Researcher: The target is 7,8-dihydroneopterin aldolase from a Flavobacteriales bacterium, and the binder is a nanobody.

Target sequence: MGKINLRNLRFYSFHGCFDEETKIGSKYLVDVCVEGDFKVAEKKDKLDQTVDYVELSDIVALEMNIPSKLIEHVANRVLNAVLNRWKKIKVATITIKKLNPPMNEYVESVDYTISLNQSTFK

Starting nanobody: EVQLQESGGGLVQAGGSLRLSCAASGSISDNDIIGWYRQAPGKQREVVAVIFSGDRTMYVDSVKGRFTISRDNAKNTVYLQMNSLKPEDTAVYYCNVLIRGLWSRSEWGKGTLVTVSS

The predicted pose of the binder on its target:
């Protein structure tokens, strides 16, 4: 199986529960990995036989665009949208990283990673 | 900086039609994603219809065949034609542009209320 990775997509988004997060916003880095059988695309050089990574990044952007309380919820929305768009994807994985989160302790980032299988997602 | 202003909302009976307009100030690139989202009371905001680069459109399944998104570049305006309206279409409709840049960022309009009575 092949893998297509989008690494460090950069978004300024308004997720979270605190007013600073929802009104001022935060920087986010997003990684997406889709795994599938791309052998036809490998042999035939046809775009419709693979996952178009421009369209993949657009889907990520649409879901990152909707303000949400939990990055876990955003991650779930993105993966469901991706798996619905391409049935040939077997597994999709996302990491959403919020930079400089408002916390009592200094941390550079907080992230959430989840994988969903095509066969078991709703 | 881009500012968005929606208009065209109102009260309409089920089966009726409305046309929403979104006037943009400032430049919108062909790479930017522009379109309409909606938020019903107590629900999360959802995508309704968007135009991607290359004029490709996307609609949420519940509005396919009833809603049409279009743009008029001369007027810097995006439209949402809403036909065969249903009570479940009742929401505040927001115009949005996602501006591509080093950190991709969206701008939202203030919203326009659409109420569909049964």
């Amino acid at each position: 199986m092949g893998k297509i990775n989008l690494r460090n997509l950069r978004f300024y988004s308004f997720h979270g529960c605190f007013d600073e997060e929802t009104k001022i916003g935060s920087k986010y880095l997003v990684d997406v990995c889709v795994e599938g059988d791309f052998k036809v695309a490998e042999k035939k050089d046809k775009l419709d036989q693979t996952v178009d990574y421009v369209e993949l990044s657009d889907i990520v952007a649409l879901e990152m665009n909707i303000p949400s309380k939990l990055i876990e919820h955003v991650a779930n929305r993105v993966l469901n949208a991706v798996l619905n768009r391409w049935k040939k994807i077997k597994v999709a994985t996302i990491t959403i990283k919020k930079l400089n989160p408002p916390m009592n302790e200094y941390v550079e980032s907080v992230d959430y990673t989840i994988s969903l299988n095509q066969s078991t997602f709703k | 900086e881009v500012q968005l202003q929606e208009s065209g909302g109102g009260l309409v009976q089920a089966g009726g039609s409305l046309r929403l307009s979104c006037a943009a100030s400032g430049s919108i690139s062909d790479n930017d994603i522009i379109g309409w989202y909606r938020q019903a009371p107590g629900k999360q905001r959802e995508v309704v219809a968007v135009i991607f680069s290359g004029d490709r459109t996307m609609y949420v399944d519940s509005v396919k065949g009833r809603f049409t998104i279009s743009r008029d570049n001369a007027k810097n305006t995006v439209y949402l034609q809403m036909n065969s309206l249903k009570p479940e279409d009742t929401a505040v409709y927001y115009c949005n542009v996602l501006i591509r840049g080093l950190w991709s960022r969206s701008e939202w309009g203030k919203g326009t209320l659409v109420t569909v009575s049964s």

How does it sit?

Modeller: All structures and binding changes here are a computational model's predictions, not observations. Numbering runs sequentially along each chain, without an antibody scheme.

The nanobody's CDR2 and the beginning of CDR3 lie against a target helix carrying Asp58, Ala61, Leu62 and Asn65. Further along CDR3, Ser104 pairs its backbone with the target strand at Arg10 and Tyr12, while Trp103 rests on the target's Arg10, Phe11, Lys27 and Leu29. Framework residues Tyr37, Gln44 and Trp108 meet the target around Asn65 and Ile66.

Researcher: What do L102E and S104I do in CDR3?

Modeller: Predicted binding is improved, and this variant becomes the parent sequence. Leu102 only packed against the target's Arg10, whereas glutamate forms a salt bridge with it. Ile104 keeps the backbone pairing and the contact with target Phe11, plausibly helped by being hydrophobic and suited to strands. Either swap could be responsible.

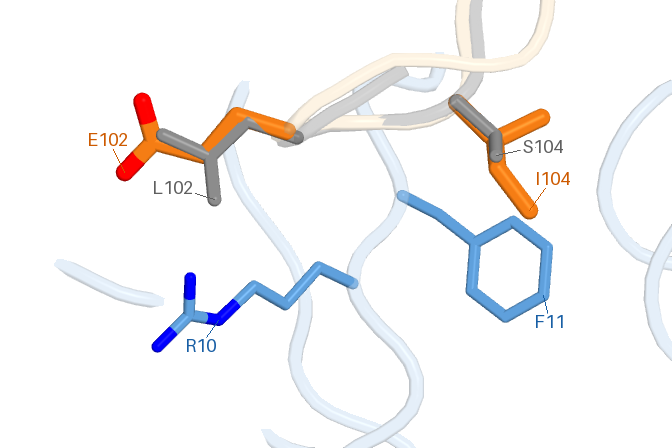
L102E and S104I beside target Arg10 and Phe11, with old side chains gray, new ones orange and target residues blue. Throughout, dashed lines are the polar contacts of just the one model drawn; the text counts only contacts that most of the models share.

Researcher: And M58Y in CDR2, with N96L in CDR3?

Modeller: Predicted binding is essentially unchanged, so the parent sequence stays. Tyrosine lies on the target's Leu62 as methionine did. Leu96 cannot make the old hydrogen bond to target Asn65, and binder Gln44 and Ser106 lose hydrogen bonds too. New contacts, including binder Trp108 against target Pro67, may compensate.

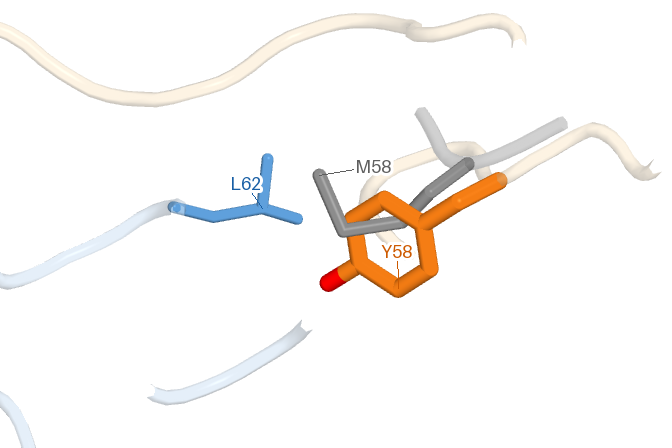
M58Y beside target Leu62.

Researcher: What about F52W, I104F and R105T?

Modeller: Together they are expected to hurt. In CDR2, Phe52 covered the target's Asp58 and Leu62, but the bulkier tryptophan only grazes Asp58. Thr105 gives up most of arginine's contact with target Tyr12. Phe104 keeps the strand pairing and also reaches target Ala61, which apparently does not make up for the losses.

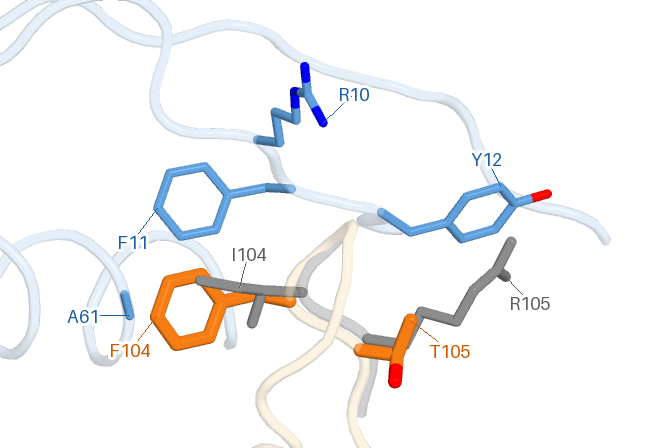
I104F and R105T with target Arg10, Phe11, Tyr12 and Ala61.

Researcher: Suppose the swaps are F52I, L98H and I104Y.

Modeller: The predicted effect is negative. Ile52 and His98 both lose the contact their predecessors had with target Leu62, and a salt bridge from binder Arg56 to target Asp58 disappears, although hydrogen bonds form elsewhere. Tyr104 makes the same contacts as isoleucine. Poorer cover of the hydrophobic Leu62 is one possible cause.

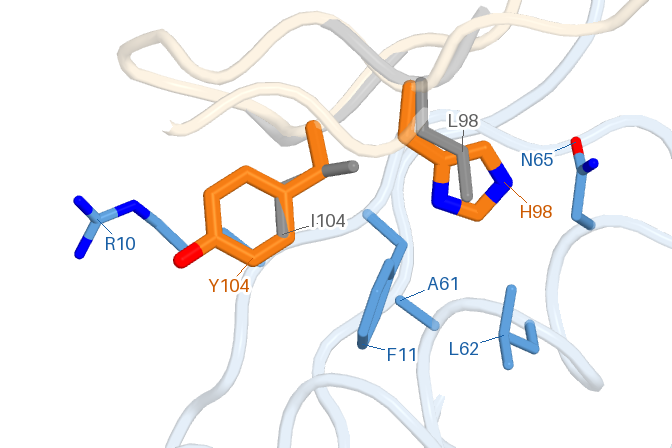
I104Y and L98H near target Arg10, Phe11, Ala61, Leu62 and Asn65.

Researcher: How does I33L in CDR1 fare with F52L and L98I?

Modeller: The combination is expected to enhance affinity and becomes the parent sequence. Ile33 hardly reached the helix, while leucine settles against the target's Asp58 and Leu62. Leu52 touches the helix more lightly than phenylalanine, and neighboring Ser53 gains hydrogen bonds to Asp58 as binder Arg56 loses its salt bridge there. Ile98 retains contact with target Ala61, Leu62 and Asn65. The set seems to fit the helix better, though no swap can be singled out.

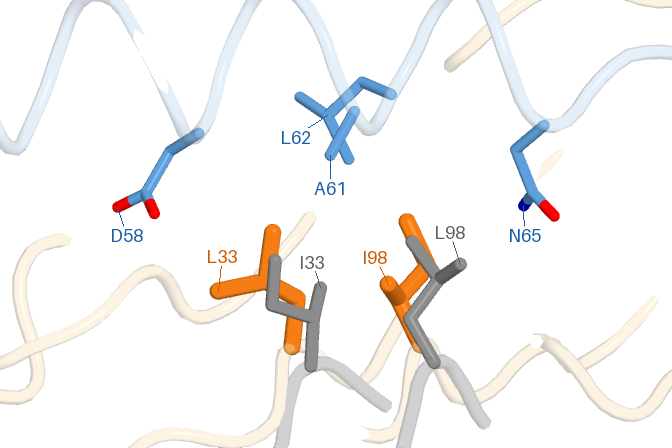
L98I and I33L against target Asp58, Ala61, Leu62 and Asn65.

Researcher: What happens with R100G and R105H?

Modeller: The calculation is about neutral, and neither is kept. Glycine removes the salt bridge to target Asp58, histidine only brushes target Tyr12 where arginine lay against it, and binder Leu33 slips off target Leu62. These losses do not explain the level result.

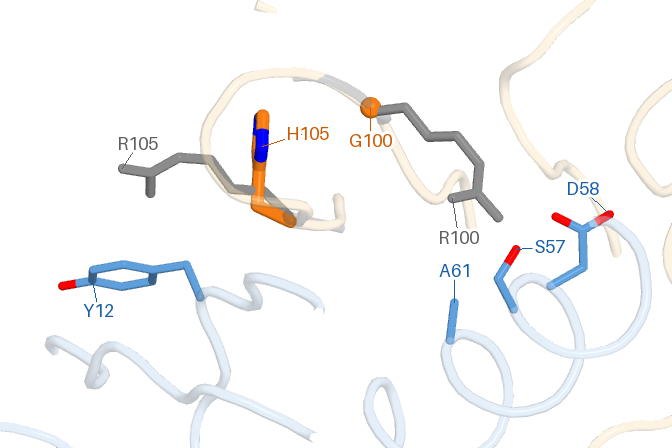
R100G and R105H with target Tyr12, Ser57, Asp58 and Ala61.

Researcher: And R100N with E102W?

Modeller: Predicted binding stays about the same, as does the parent sequence. Asn100 also gives up the salt bridge to target Asp58. Trp102 lies against target Arg10 and adds a hydrogen bond through its own backbone. Glu102 shows only packing in this comparison, so its salt bridge may be intermittent.

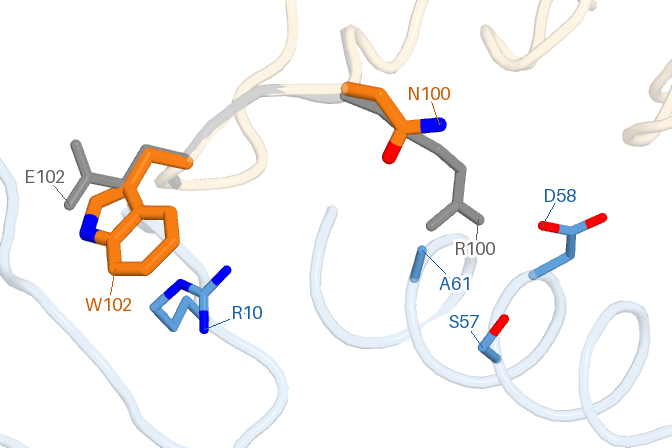
E102W and R100N near target Arg10, Ser57, Asp58 and Ala61.

Researcher: What does the model make of R100K and S106G?

Modeller: The pair is favored by the calculation and is carried forward. Lysine preserves the positive charge and the salt bridge to target Asp58. Gly106 loses serine's hydrogen bond to target Asn65 and scarcely contacts it. Glycine might let CDR3 settle more comfortably, but the contacts themselves show no reason for the gain.

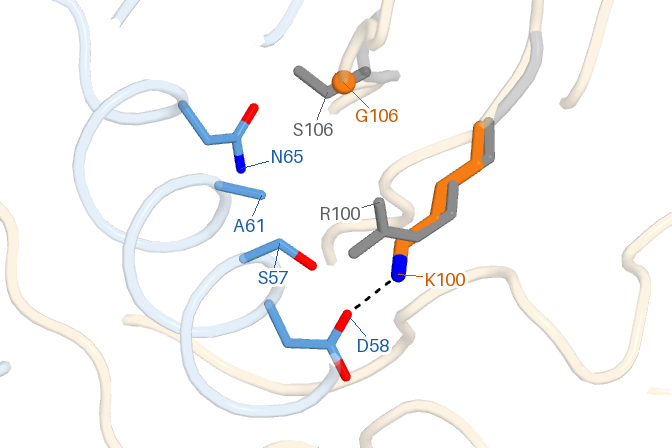
R100K and S106G with target Ser57, Asp58, Ala61 and Asn65.

Researcher: How about L33I with W103F?

Modeller: There is little predicted change, so the parent sequence stands. Ile33 keeps target Asp58 but loses Leu62. Phe103 no longer reaches target Leu29, yet still covers Arg10, Phe11 and Lys27. A smaller aromatic ring seems adequate for this patch.

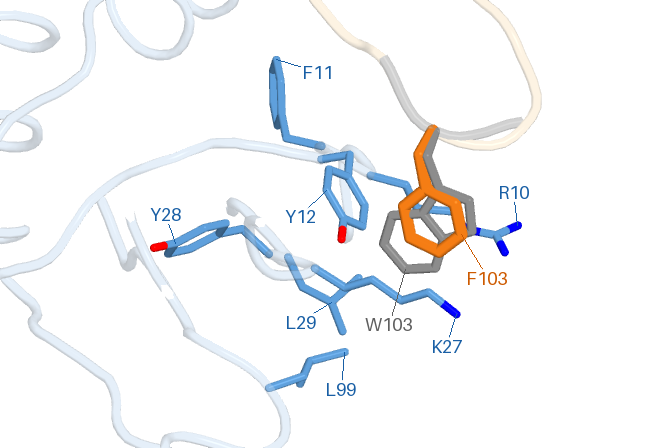
W103F among target Arg10, Phe11, Lys27 and Leu29.

Researcher: And I98V with W103S?

Modeller: These are expected to reduce affinity. The shorter Val98 retains target Asn65 but lets go of Ala61 and Leu62. Ser103 loses target Lys27 and Leu29, and binder Glu102 loses its salt bridge to target Arg10. Hydrophobic cover shrinks on both helix and strands, and either loss could matter.

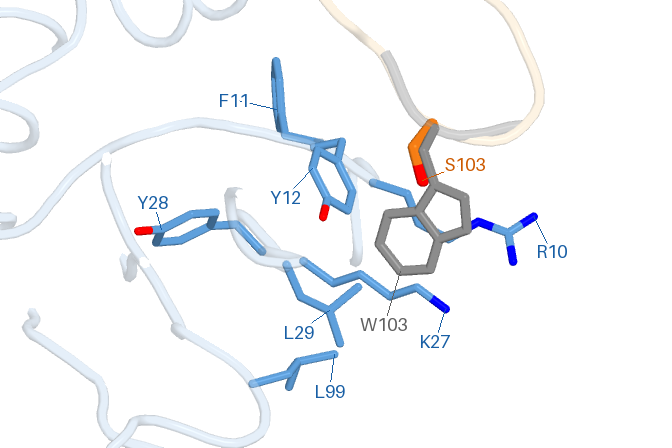
W103S among target Arg10, Phe11, Lys27 and Leu29.

Researcher: What if S53R and N96R come together?

Modeller: They are strongly disfavored by the calculation. Arg53 trades serine's hydrogen bonds to target Asp58 for a salt bridge. Arg96 contacts target Asn65 more extensively than asparagine did, but binder Tyr37 loses its hydrogen bond to that residue and Trp108 loses its packing there. Long, charged side chains may crowd sites that suit short polar ones, however attractive their own contacts look.

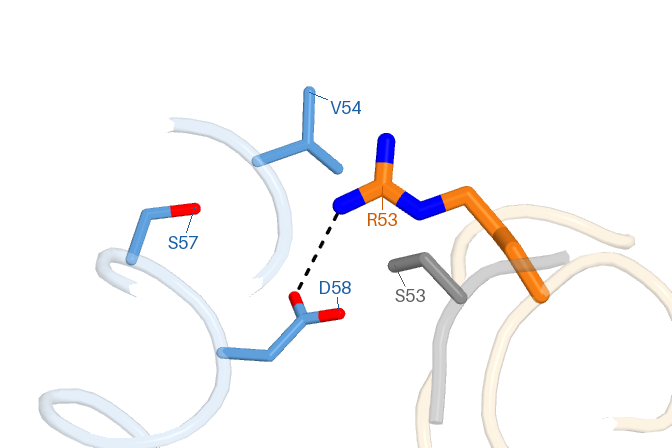
S53R beside target Val54, Ser57 and Asp58.

Researcher: What comes of L52I and I104V?

Modeller: Predicted binding is much the same, and the swaps are not adopted. Ile52 sits closer to the target's Glu55 and Asp58 but drops leucine's faint contact with Leu62. Val104 keeps the backbone pairing and the contact with target Phe11. Valine, like isoleucine, is branched and favors strands, which may explain the tolerance.

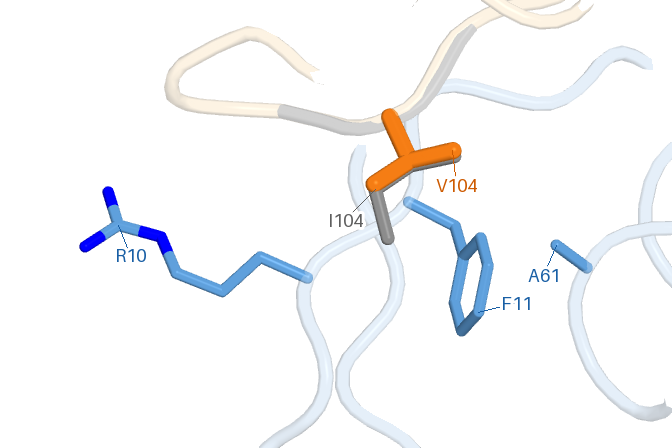
I104V with target Arg10, Phe11 and Ala61.

Researcher: Consider L52S, E102L and R105E.

Modeller: The predicted effect is strongly negative. Ser52 keeps only a faint contact with target Asp58, and binder Ser53 loses its hydrogen bonds there. Leu102 cannot form the salt bridge and hardly meets target Arg10. Glu105 still lies on target Tyr12 and adds Phe14. Losing polar anchors on both helix and strand may be the cost, though the charge reversal at 105 could contribute.

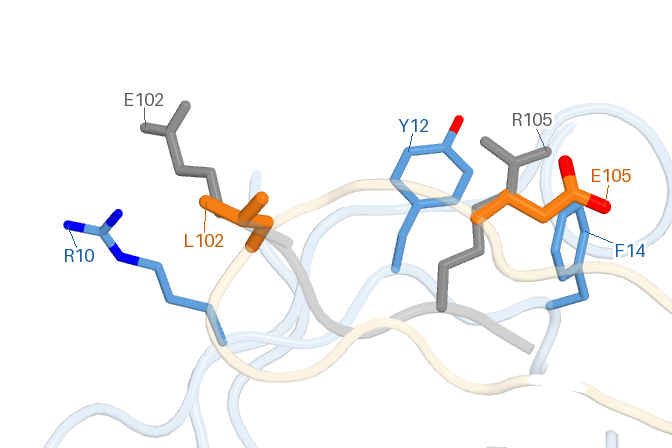
R105E and E102L near target Arg10, Tyr12 and Phe14.

Researcher: And L52I paired with I98K?

Modeller: Predicted binding is sharply reduced. Ile52 only skims the target's Glu55 and Asp58, losing Leu62. Lys98 keeps target Ala61 but loses Leu62 and Asn65. Since L52I is tolerated alongside I104V, I suspect a charge is poorly suited to this largely hydrophobic spot, although I98K is not tested alone.

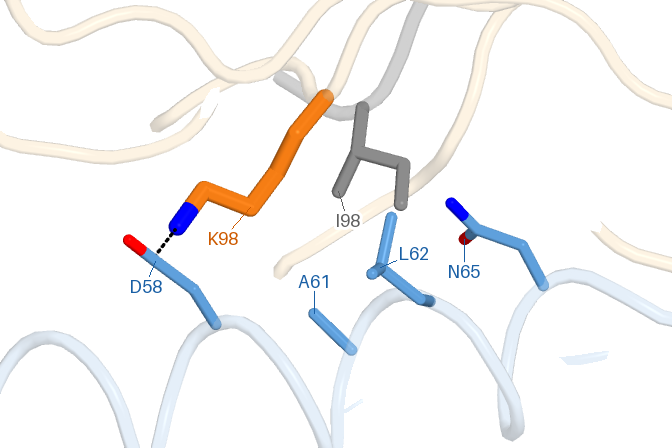
I98K against target Asp58, Ala61, Leu62 and Asn65.

Researcher: Where do K100G and R105F lead?

Modeller: This variant is expected to hurt binding. Gly100 loses the salt bridge to target Asp58, and binder Leu33 again comes away from target Leu62. Phe105 rests on target Tyr12 as arginine did. The earlier variants without that salt bridge hold level, so its loss is an incomplete explanation, and the different parent sequence or Phe105 may matter.

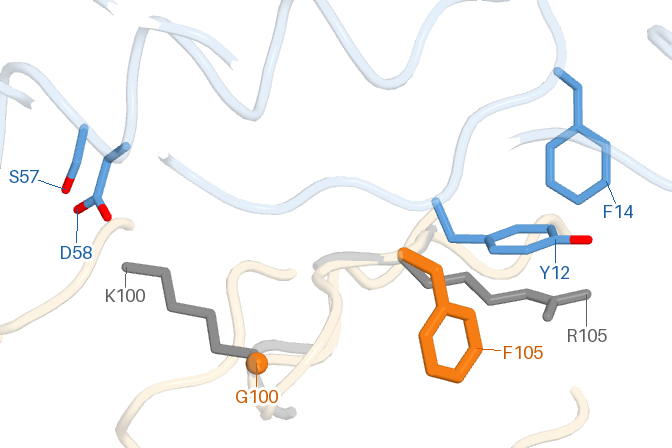
R105F and K100G with target Tyr12, Phe14, Ser57 and Asp58.

Researcher: What about L52F with I98V?

Modeller: The calculation disfavors them. Phe52 regains its packing on the target's Asp58 and Leu62, but binder Ser53 loses its hydrogen bonds to Asp58, perhaps because the ring gets in the way. Val98 again falls short of target Ala61 and Leu62. Both variants containing I98V are predicted to bind less well, though each has another swap.

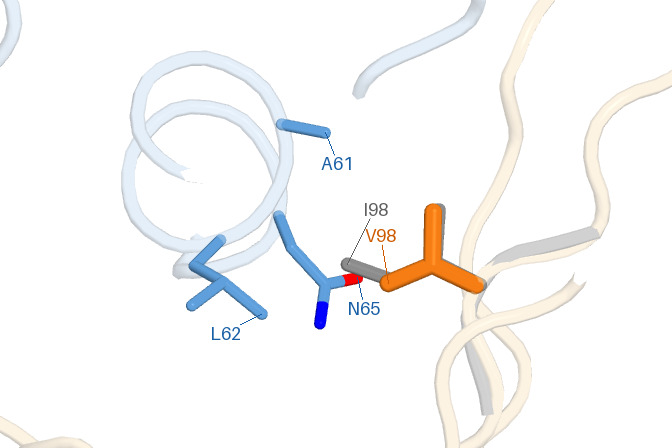
I98V beside target Ala61, Leu62 and Asn65.

Researcher: Which design is best overall?

Modeller: It is the one carrying I33L, F52L, L98I, R100K, L102E, S104I and S106G. Its predicted binding is greatly improved over the start, and its modelled interface is confident.

Final nanobody: EVQLQESGGGLVQAGGSLRLSCAASGSISDNDLIGWYRQAPGKQREVVAVILSGDRTMYVDSVKGRFTISRDNAKNTVYLQMNSLKPEDTAVYYCNVIIKGEWIRGEWGKGTLVTVSS

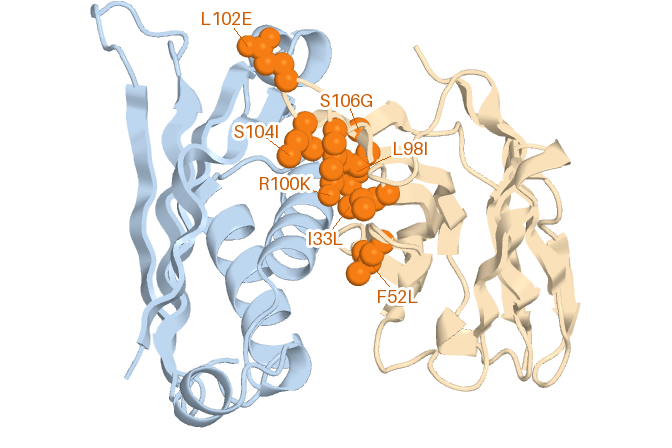
The whole final complex, with the target pale blue, the binder pale orange and side chains that differ from the start as orange spheres.

Researcher: So what does this target want from a binder?

Modeller: The predictions favor holding the helix and the strand together, though the evidence for each position comes from combined swaps. On the helix, they favor aliphatic side chains around target Ala61 and Leu62, with binder Ile98 and Leu33 joining Val50 and Met58. Leucine or isoleucine suits binder position 52. Target Asp58 is met by Ser53 and by Lys100, whose charge is not always needed. Target Asn65 is held by Tyr37, Asn96 and Trp108, while glycine serves at binder position 106.

On the strand, they favor backbone pairing through isoleucine or valine at 104 and an aromatic ring at 103. Glutamate at 102 complements target Arg10, with tryptophan also tolerated, and Arg105 lies on target Tyr12.

The predictions argue against shortening position 98 or making it polar or charged, shrinking 103 to serine, placing arginines at 53 and 96 together, and combinations that break Ser53's hydrogen bonds to target Asp58.